# Nanobody mutations at the MinC interface

The target was the septum site-determining protein MinC from Pseudomonadota.

Target sequence: AASGGLMLKAPLRSGKAIVHPDGDVIVLGSVASGSEIIAAGSIHVYGTLRGRASAGALGNRGARIFCRKNEAELLAVDGWYVTAEEMEGVSRGKPVQAFLDGDALRVSTLS

Starting nanobody, numbered sequentially along the chain: QVQLQESGGGLVQAGGSLRLSCAASGNTDSLYIMGWYRQAPGKEREFVAAIYSGDNTLYADSVKGRFTISRDNAKNTVYLQMNSLKPEDTAVYYCASYGKPYWGQGTQVTVSS

This is the structural model for those sequences.
Amino acid sequence: AASGGLMLKAPLRSGKAIVHPDGDVIVLGSVASGSEIIAAGSIHVYGTLRGRASAGALGNRGARIFCRKNEAELLAVDGWYVTAEEMEGVSRGKPVQAFLDGDALRVSTLS
Amino acid sequence: QVQLQESGGGLVQAGGSLRLSCAASGNTDSLYIMGWYRQAPGKEREFVAAIYSGDNTLYADSVKGRFTISRDNAKNTVYLQMNSLKPEDTAVYYCASYGKPYWGQGTQVTVSS
């Protein structure tokens, strides 16, 4: 359910982390390189996502990650992830969503 | 390929402690997120704990405050310290890597009352 969502009304700065086991995480700002978001629900970054984001951390395969500009080090949903190297060229620098499509993490452009 | 080997399980009285180890071998340079899961007879496998690339941790509510996940990257080993054990913790415990998931063979933990 959506109850228990956490909203950060500031950028998540380098070396900081959000660990939210009770729902979604919403960041009204950018997420710095070297930072990490871990959420049981979906993750919404209204800014540039440069750090690491792990949605659906407690087995929620339906969770998604959204950002306005994808520069992520790592995106994960449930037990699946992709790294910056695996995302190179196609989805980087763009607004994206990341989600599980069967047994694969898919990153697609939001436009 | 990555191989995961769990150890440290056994029979323990309620209230006792055990420390599980998960040794990783093979191509371990991309093991960013590691976790522990457990499965009791007749039940679905359930999440226990995970340790993420920045060493941030996440626990199932049923074990929070009693279990601690940690790792030693120099040894490619992940640990689960289990304290204040209860009979309901009885299960086969599996180590898992995230991403291209690898699973160990499991180690039995039996907690007697």

All structures and mutation effects described here came from computational prediction, and none was measured.

## CDR2 and CDR3 against the target's strands

The first candidate, N56->V/S97->Y/Y98->G, increased predicted affinity. In CDR2, N56 had rested against target V19 and hydrogen-bonded to target E36. Valine gave up that bond and lay against both V19 and I38 of the target, a nonpolar patch suited to a small hydrocarbon side chain. In CDR3, glycine removed the ring that had covered target D78, G79 and Y81, while the new Y97 only grazed target Y81.

Elsewhere, binder Y32 gained a backbone hydrogen bond to target Y81, binder I33 reached target G79, and framework Y37 bonded to target D78. Binder S53 lost its bond to target R52, and binder L58 its contact with target A57. Removing the ring may have let the nanobody settle differently, but no single mutation could be credited. All three entered the baseline.

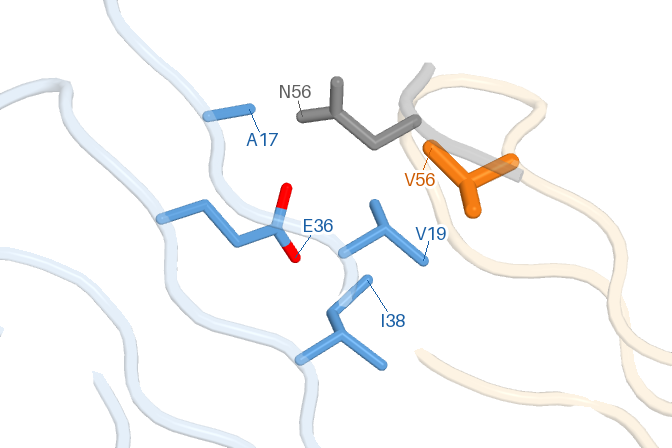
N56->V is shown near target A17, V19, E36 and I38, with the old side chain in gray, the new one in orange and target residues in blue. Only one of the repeated predictions is pictured each time, with dashes for its possible hydrogen bonds; the description keeps to bonds found in a majority of the models.

Y52->L/G98->M/K100->Q gave a large predicted loss. In the baseline, the CDR2 ring of Y52 leaned on target I38, while G98 and K100 in CDR3 made only glancing contact around target W80. The candidate could not be placed reliably on MinC, so its new contacts were unknown. Losing the ring or crowding position 98 might have been responsible, and the baseline was kept.

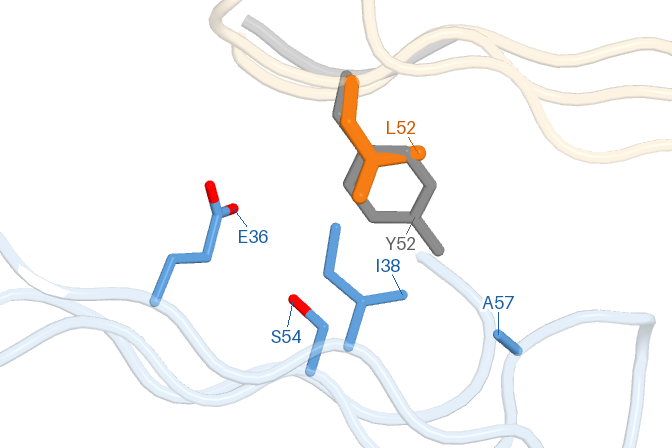
Y52->L is overlaid on the earlier design's pose, beside target E36, I38, S54 and A57.

I33->L/G98->L/P101->A also ranked far lower and was dropped. I33 in CDR1 had sat against target G79, and P101 in CDR3 against target W80 and D103. No dependable binding geometry emerged. Leucine added bulk at position 98, close to target G79 through Y81, and alanine removed proline's backbone restraint, but neither effect could be separated from the altered branching at position 33.

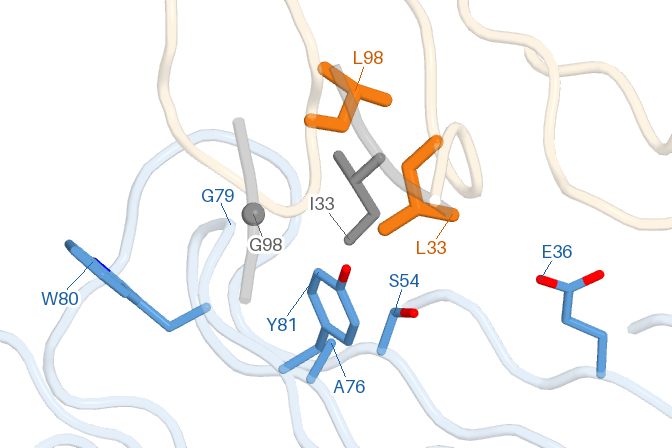
I33->L and G98->L appear with target E36, S54, A76, G79, W80 and Y81.

With Y52->K/G98->W/P101->K, predicted affinity fell sharply. Flexible, charged lysines replaced the rings that had met target I38 and W80, and the largest side chain replaced glycine. Each was plausibly a poor match, although the modelled complex was too uncertain to show which mattered. The baseline stood.

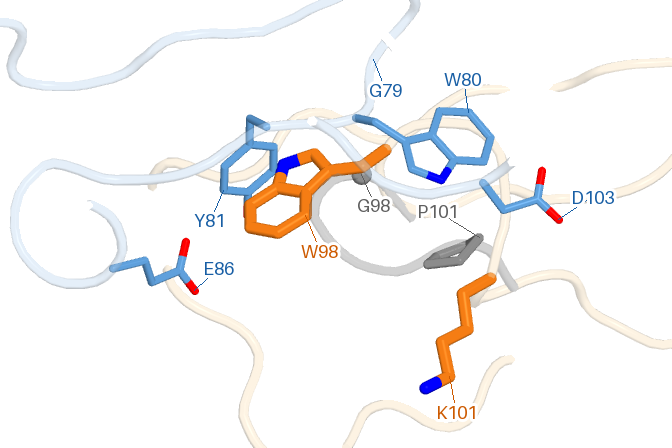
G98->W and P101->K are superimposed on the earlier pose, near target G79, W80, Y81, E86 and D103.

## CDR2 near the target's A57 loop and E36

The binder mutation L58->V came out far behind in the prediction. Both leucine and valine at this CDR2 position touched the target's own L58, so the local contact did not explain the size of the loss. Farther away, binder Y32 lost its backbone bond to target Y81, framework F47 left target G59, and binder P101 left target D103, although binder S53 regained its bond to target R52. The shorter side chain may have kept its contact only by shifting the whole nanobody. Leucine was retained.

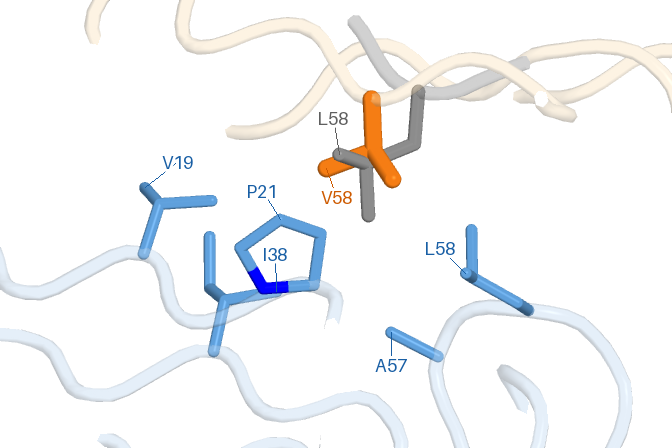
Binder L58->V is drawn among target V19, P21, I38, A57 and L58.

G54->I was predicted to be beneficial. This CDR2 glycine had made no persistent contact, whereas isoleucine lay against target E36. Binder L58 also recovered its contact with target A57. Glutamate has nonpolar methylene groups beneath its charged tip, and covering these may explain why a hydrophobic residue suited the site. I54 joined the baseline.

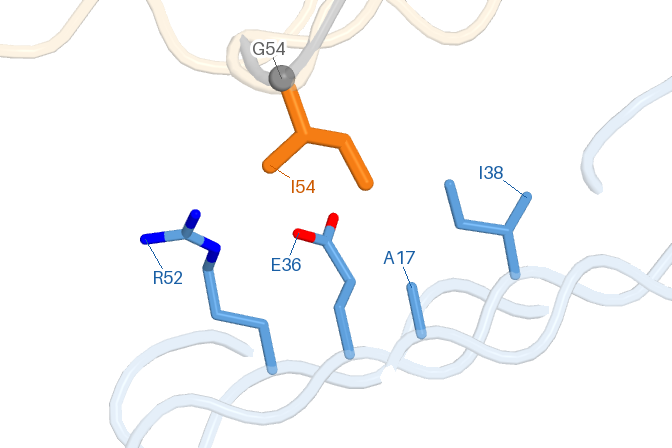
G54->I is shown with target A17, E36, I38 and R52.

## CDR1 and CDR3 around target Y81

L31->I was predicted to be neutral. Either side chain at this CDR1 position only brushed target Y81, so moving the branch point probably had little to act on. The baseline kept L31.

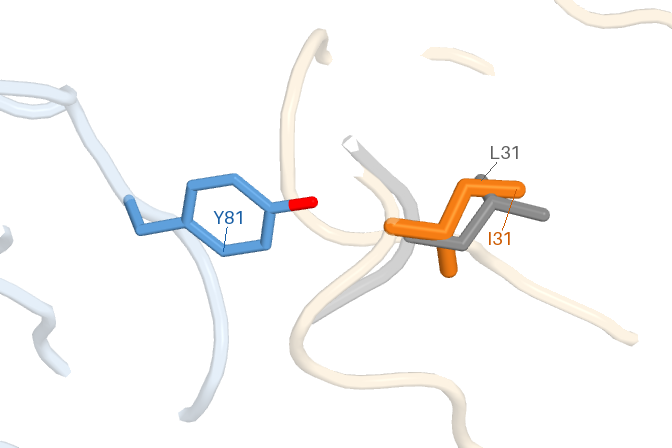
L31->I appears beside target Y81.

For L58->A/Y97->S/G98->D, the prediction was a large decrease in affinity. Binder L58 had covered target A57 and L58, and Y97 had lightly touched target W80 and Y81. In this baseline, binder G98 shared a main-chain hydrogen bond with target Y81. The candidate had no trustworthy placement. Alanine may have stripped away useful nonpolar surface, and aspartate may have disturbed the close backbone approach. None of the mutations was kept.

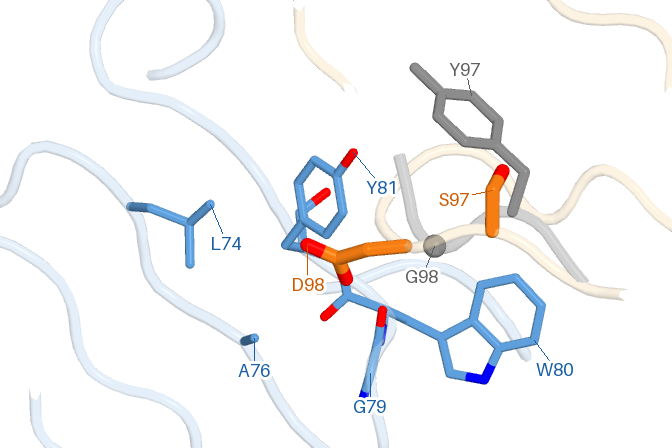
G98->D and Y97->S are laid onto the earlier pose, with target L74, A76, G79, W80 and Y81.

I33->R/S53->V/G99->N ranked higher. Arginine preserved the contact that I33 had made with target G79 and also reached the backbone of target A57 with a hydrogen bond. In CDR3, G99 had only skimmed target Y81 and E86. Asparagine lay against that tyrosine, paired with it backbone to backbone, and hydrogen-bonded to the glutamate. Position 53 in CDR2 stayed at the fringe of target R52.

Binder Y32 gained a hydrogen bond to target E36 and contact with target E36 and S54, while losing its backbone bond to target Y81 and its contact with target T83. Binder Y37 lost a bond to the backbone of target D78. The polar contacts of R33 and N99 offered a plausible explanation for the gain, though their contributions were not separated. All three mutations were carried forward.

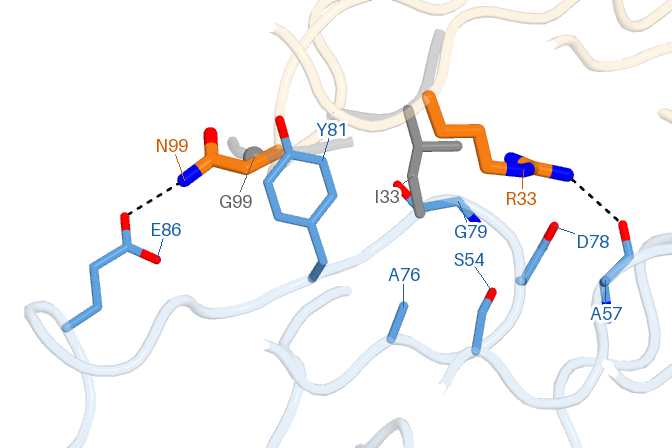
I33->R and G99->N are drawn with target S54, A57, A76, D78, G79, Y81 and E86.

R33->V/V53->S/N99->G decreased predicted affinity. Valine still met target G79, but its side chain could not replace arginine's hydrogen bond to target A57. Restoring glycine at 99 removed the bonds to target Y81 and E86, and serine at 53 remained marginal to target R52. This supported a role for R33, N99 or both, and the baseline was unchanged.

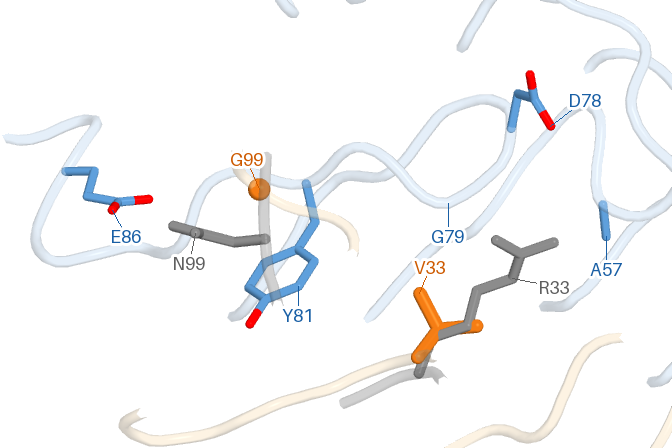
R33->V and N99->G are shown near target A57, D78, G79, Y81 and E86.

T28->I left predicted affinity about the same. Neither residue at this CDR1 position held a lasting contact with MinC. Binder A96 picked up target W80 and binder P101 picked up target D103, but these distant additions brought no clear advantage. The mutation was not adopted.

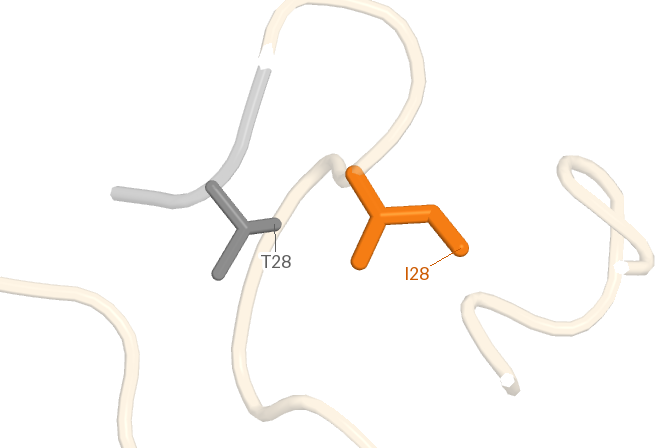
T28->I is shown with the old binder laid onto the new pose and no target residue close enough to draw.

## CDR1 and CDR2 around target S54 and A57

Y52->V was predicted to be deleterious. The binder's tyrosine had both rested on target I38 and hydrogen-bonded to target S54, and valine kept only the nonpolar contact. Because this mutation came alone, it suggested that hydrophobicity was not enough here and that tyrosine's reach, ring or hydroxyl mattered. Y52 stayed.

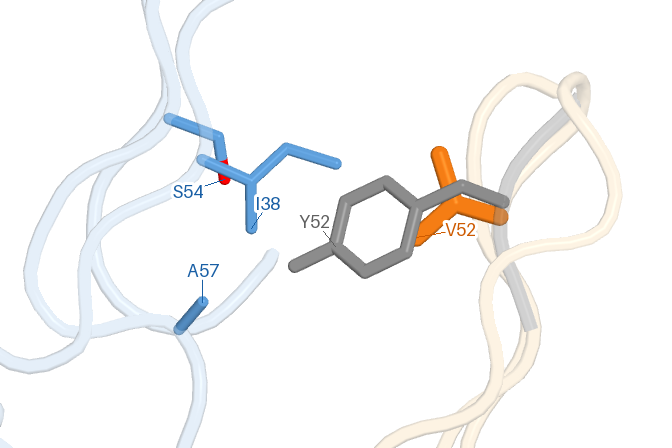
Y52->V appears with target I38, S54 and A57.

R33->K produced a large predicted loss. Lysine kept the positive charge but hydrogen-bonded to the backbone of target D78, giving up arginine's bond to target A57 and its contact with target G79. Added contact between binder Y52 and target S54 did not compensate. Arginine's longer reach and flat guanidinium group probably mattered more than charge alone, and it remained in the baseline.

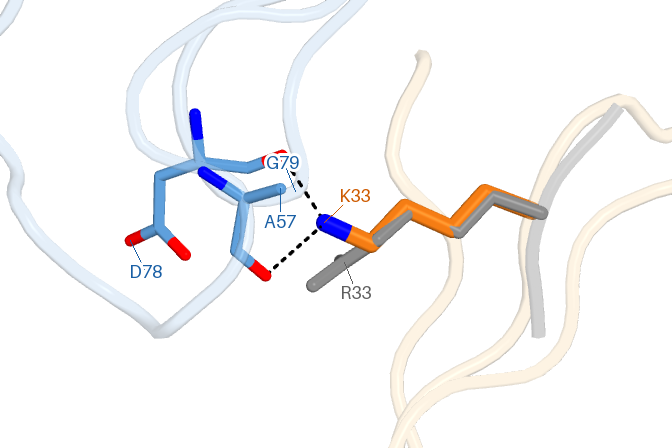
R33->K is drawn beside target A57, D78 and G79.

L31->I/Y52->N/N99->D ranked far below the baseline and was set aside. Its position on MinC was unresolved, leaving only the old contacts to reason from. L31->I had been neutral alone, which pointed toward the other mutations. Asparagine at 52 lacked the ring that had met target I38, and aspartate at 99 would have put a negative charge where N99 had bonded to the acidic target E86.

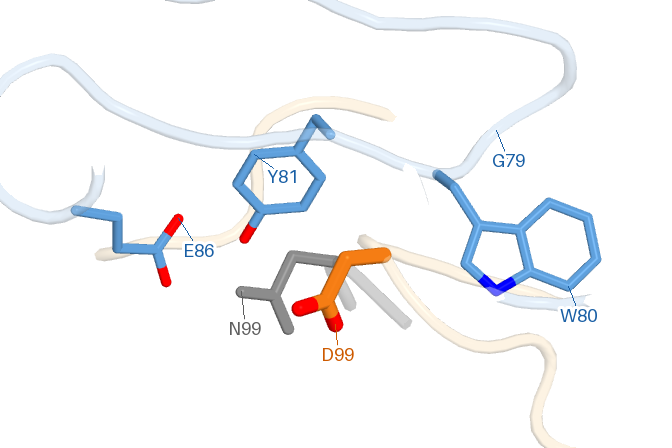
N99->D is shown with target G79, W80, Y81 and E86.

Predicted affinity dropped steeply with Y32->R/L58->F/P101->N. Y32 in CDR1 had nestled among target E36, R52, S54, L74 and Y81. Arginine there might have been repelled by target R52 and fitted the nonpolar surface poorly. The other mutations enlarged the residue facing target A57 and L58 and removed the proline against target W80. Without a reliable complex, these explanations remained conjecture, and the baseline held.

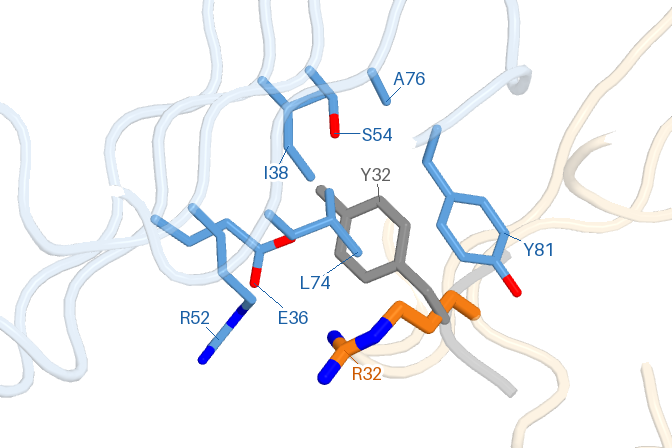
Y32->R appears among target E36, I38, R52, S54, L74, A76 and Y81.

Y32->Q/R33->V/Y52->F was predicted to be strongly deleterious. Glutamine removed the broadly contacting ring at 32, valine lacked arginine's means of bonding to target A57, and phenylalanine lacked the hydroxyl suited to target S54. The prediction settled on no convincing arrangement, so the loss could not be apportioned. The candidate was discarded.

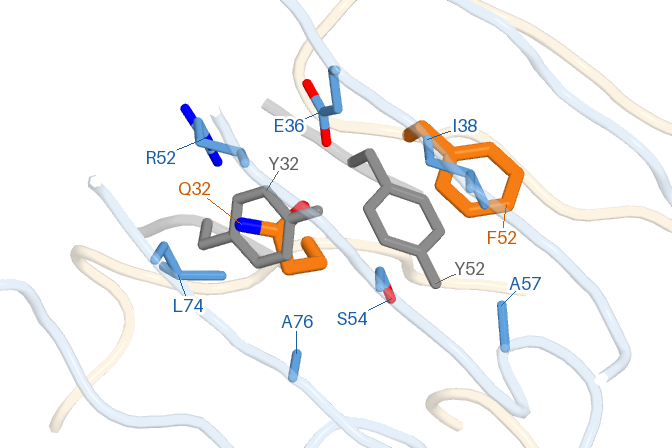
Y32->Q and Y52->F are drawn with target E36, I38, R52, S54, A57, L74 and A76.

## The CDR1 and CDR3 rim

T28->I/S30->E/Y97->V came out ahead in the prediction. None of the replaced residues had been in steady contact with MinC in the baseline, and I28 and V97 made no such contact either. E30 in CDR1 formed a backbone hydrogen bond to target Y81, and binder Y32 regained its own. T28->I had been neutral alone, so E30, V97 or the combination may have helped seat CDR1 against the target. All three mutations were kept.

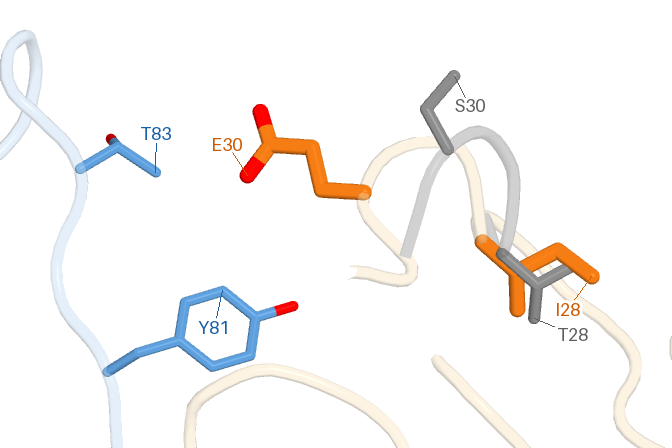
S30->E and T28->I are shown with target Y81 and T83, the old binder laid onto the new pose.

## The whole interface

That candidate was the best overall and ranked far higher than the starting nanobody. It carried T28->I/S30->E/I33->R/S53->V/G54->I/N56->V/S97->V/Y98->G/G99->N.

Final sequence: QVQLQESGGGLVQAGGSLRLSCAASGNIDELYRMGWYRQAPGKEREFVAAIYVIDVTLYADSVKGRFTISRDNAKNTVYLQMNSLKPEDTAVYYCAVGNKPYWGQGTQVTVSS

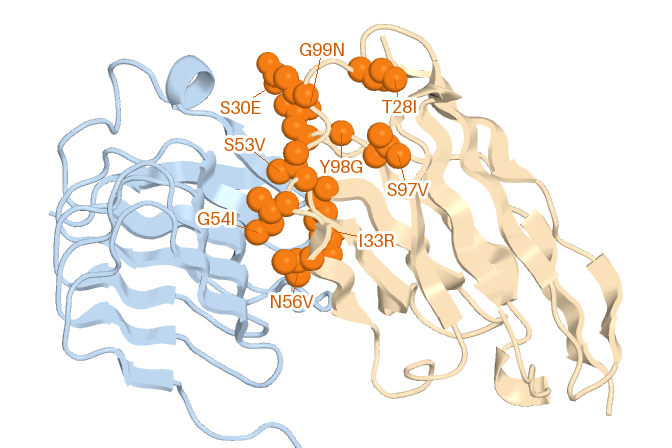
The final complex is shown with MinC in pale blue, the nanobody in pale orange and the side chains that differ from the start as orange spheres.

The predictions favored a binder that combined nonpolar CDR2 contacts with hydrogen bonds along the target's D78 to Y81 stretch. In CDR2, that meant isoleucine at 54 against target E36, valine at 56 over target V19 and I38, tyrosine at 52 on target I38, and leucine at 58 against target A57 and L58. Framework F47 extended this surface to target L58 and G59, while framework Y37 bonded to target D78.

In CDR1, the favored design had tyrosine at 32, spanning target E36, R52, L74 and Y81, and arginine at 33, which bonded to the backbone of target A57 and formed a salt bridge with target D78. In CDR3, it had glycine at 98 and a neutral amide at 99, bonded to target Y81 and E86. A backbone bond from K100 and the ring of P101 engaged target W80. Binder positions 28 and 31 appeared indifferent to isoleucine.

The predictions most directly disfavored shortening binder Y52 or L58 to valine and exchanging R33 for lysine. They also argued against replacing binder Y32 or P101, putting a side chain back at 98, or placing an acid at 99, although those mutations were only seen in combination with others.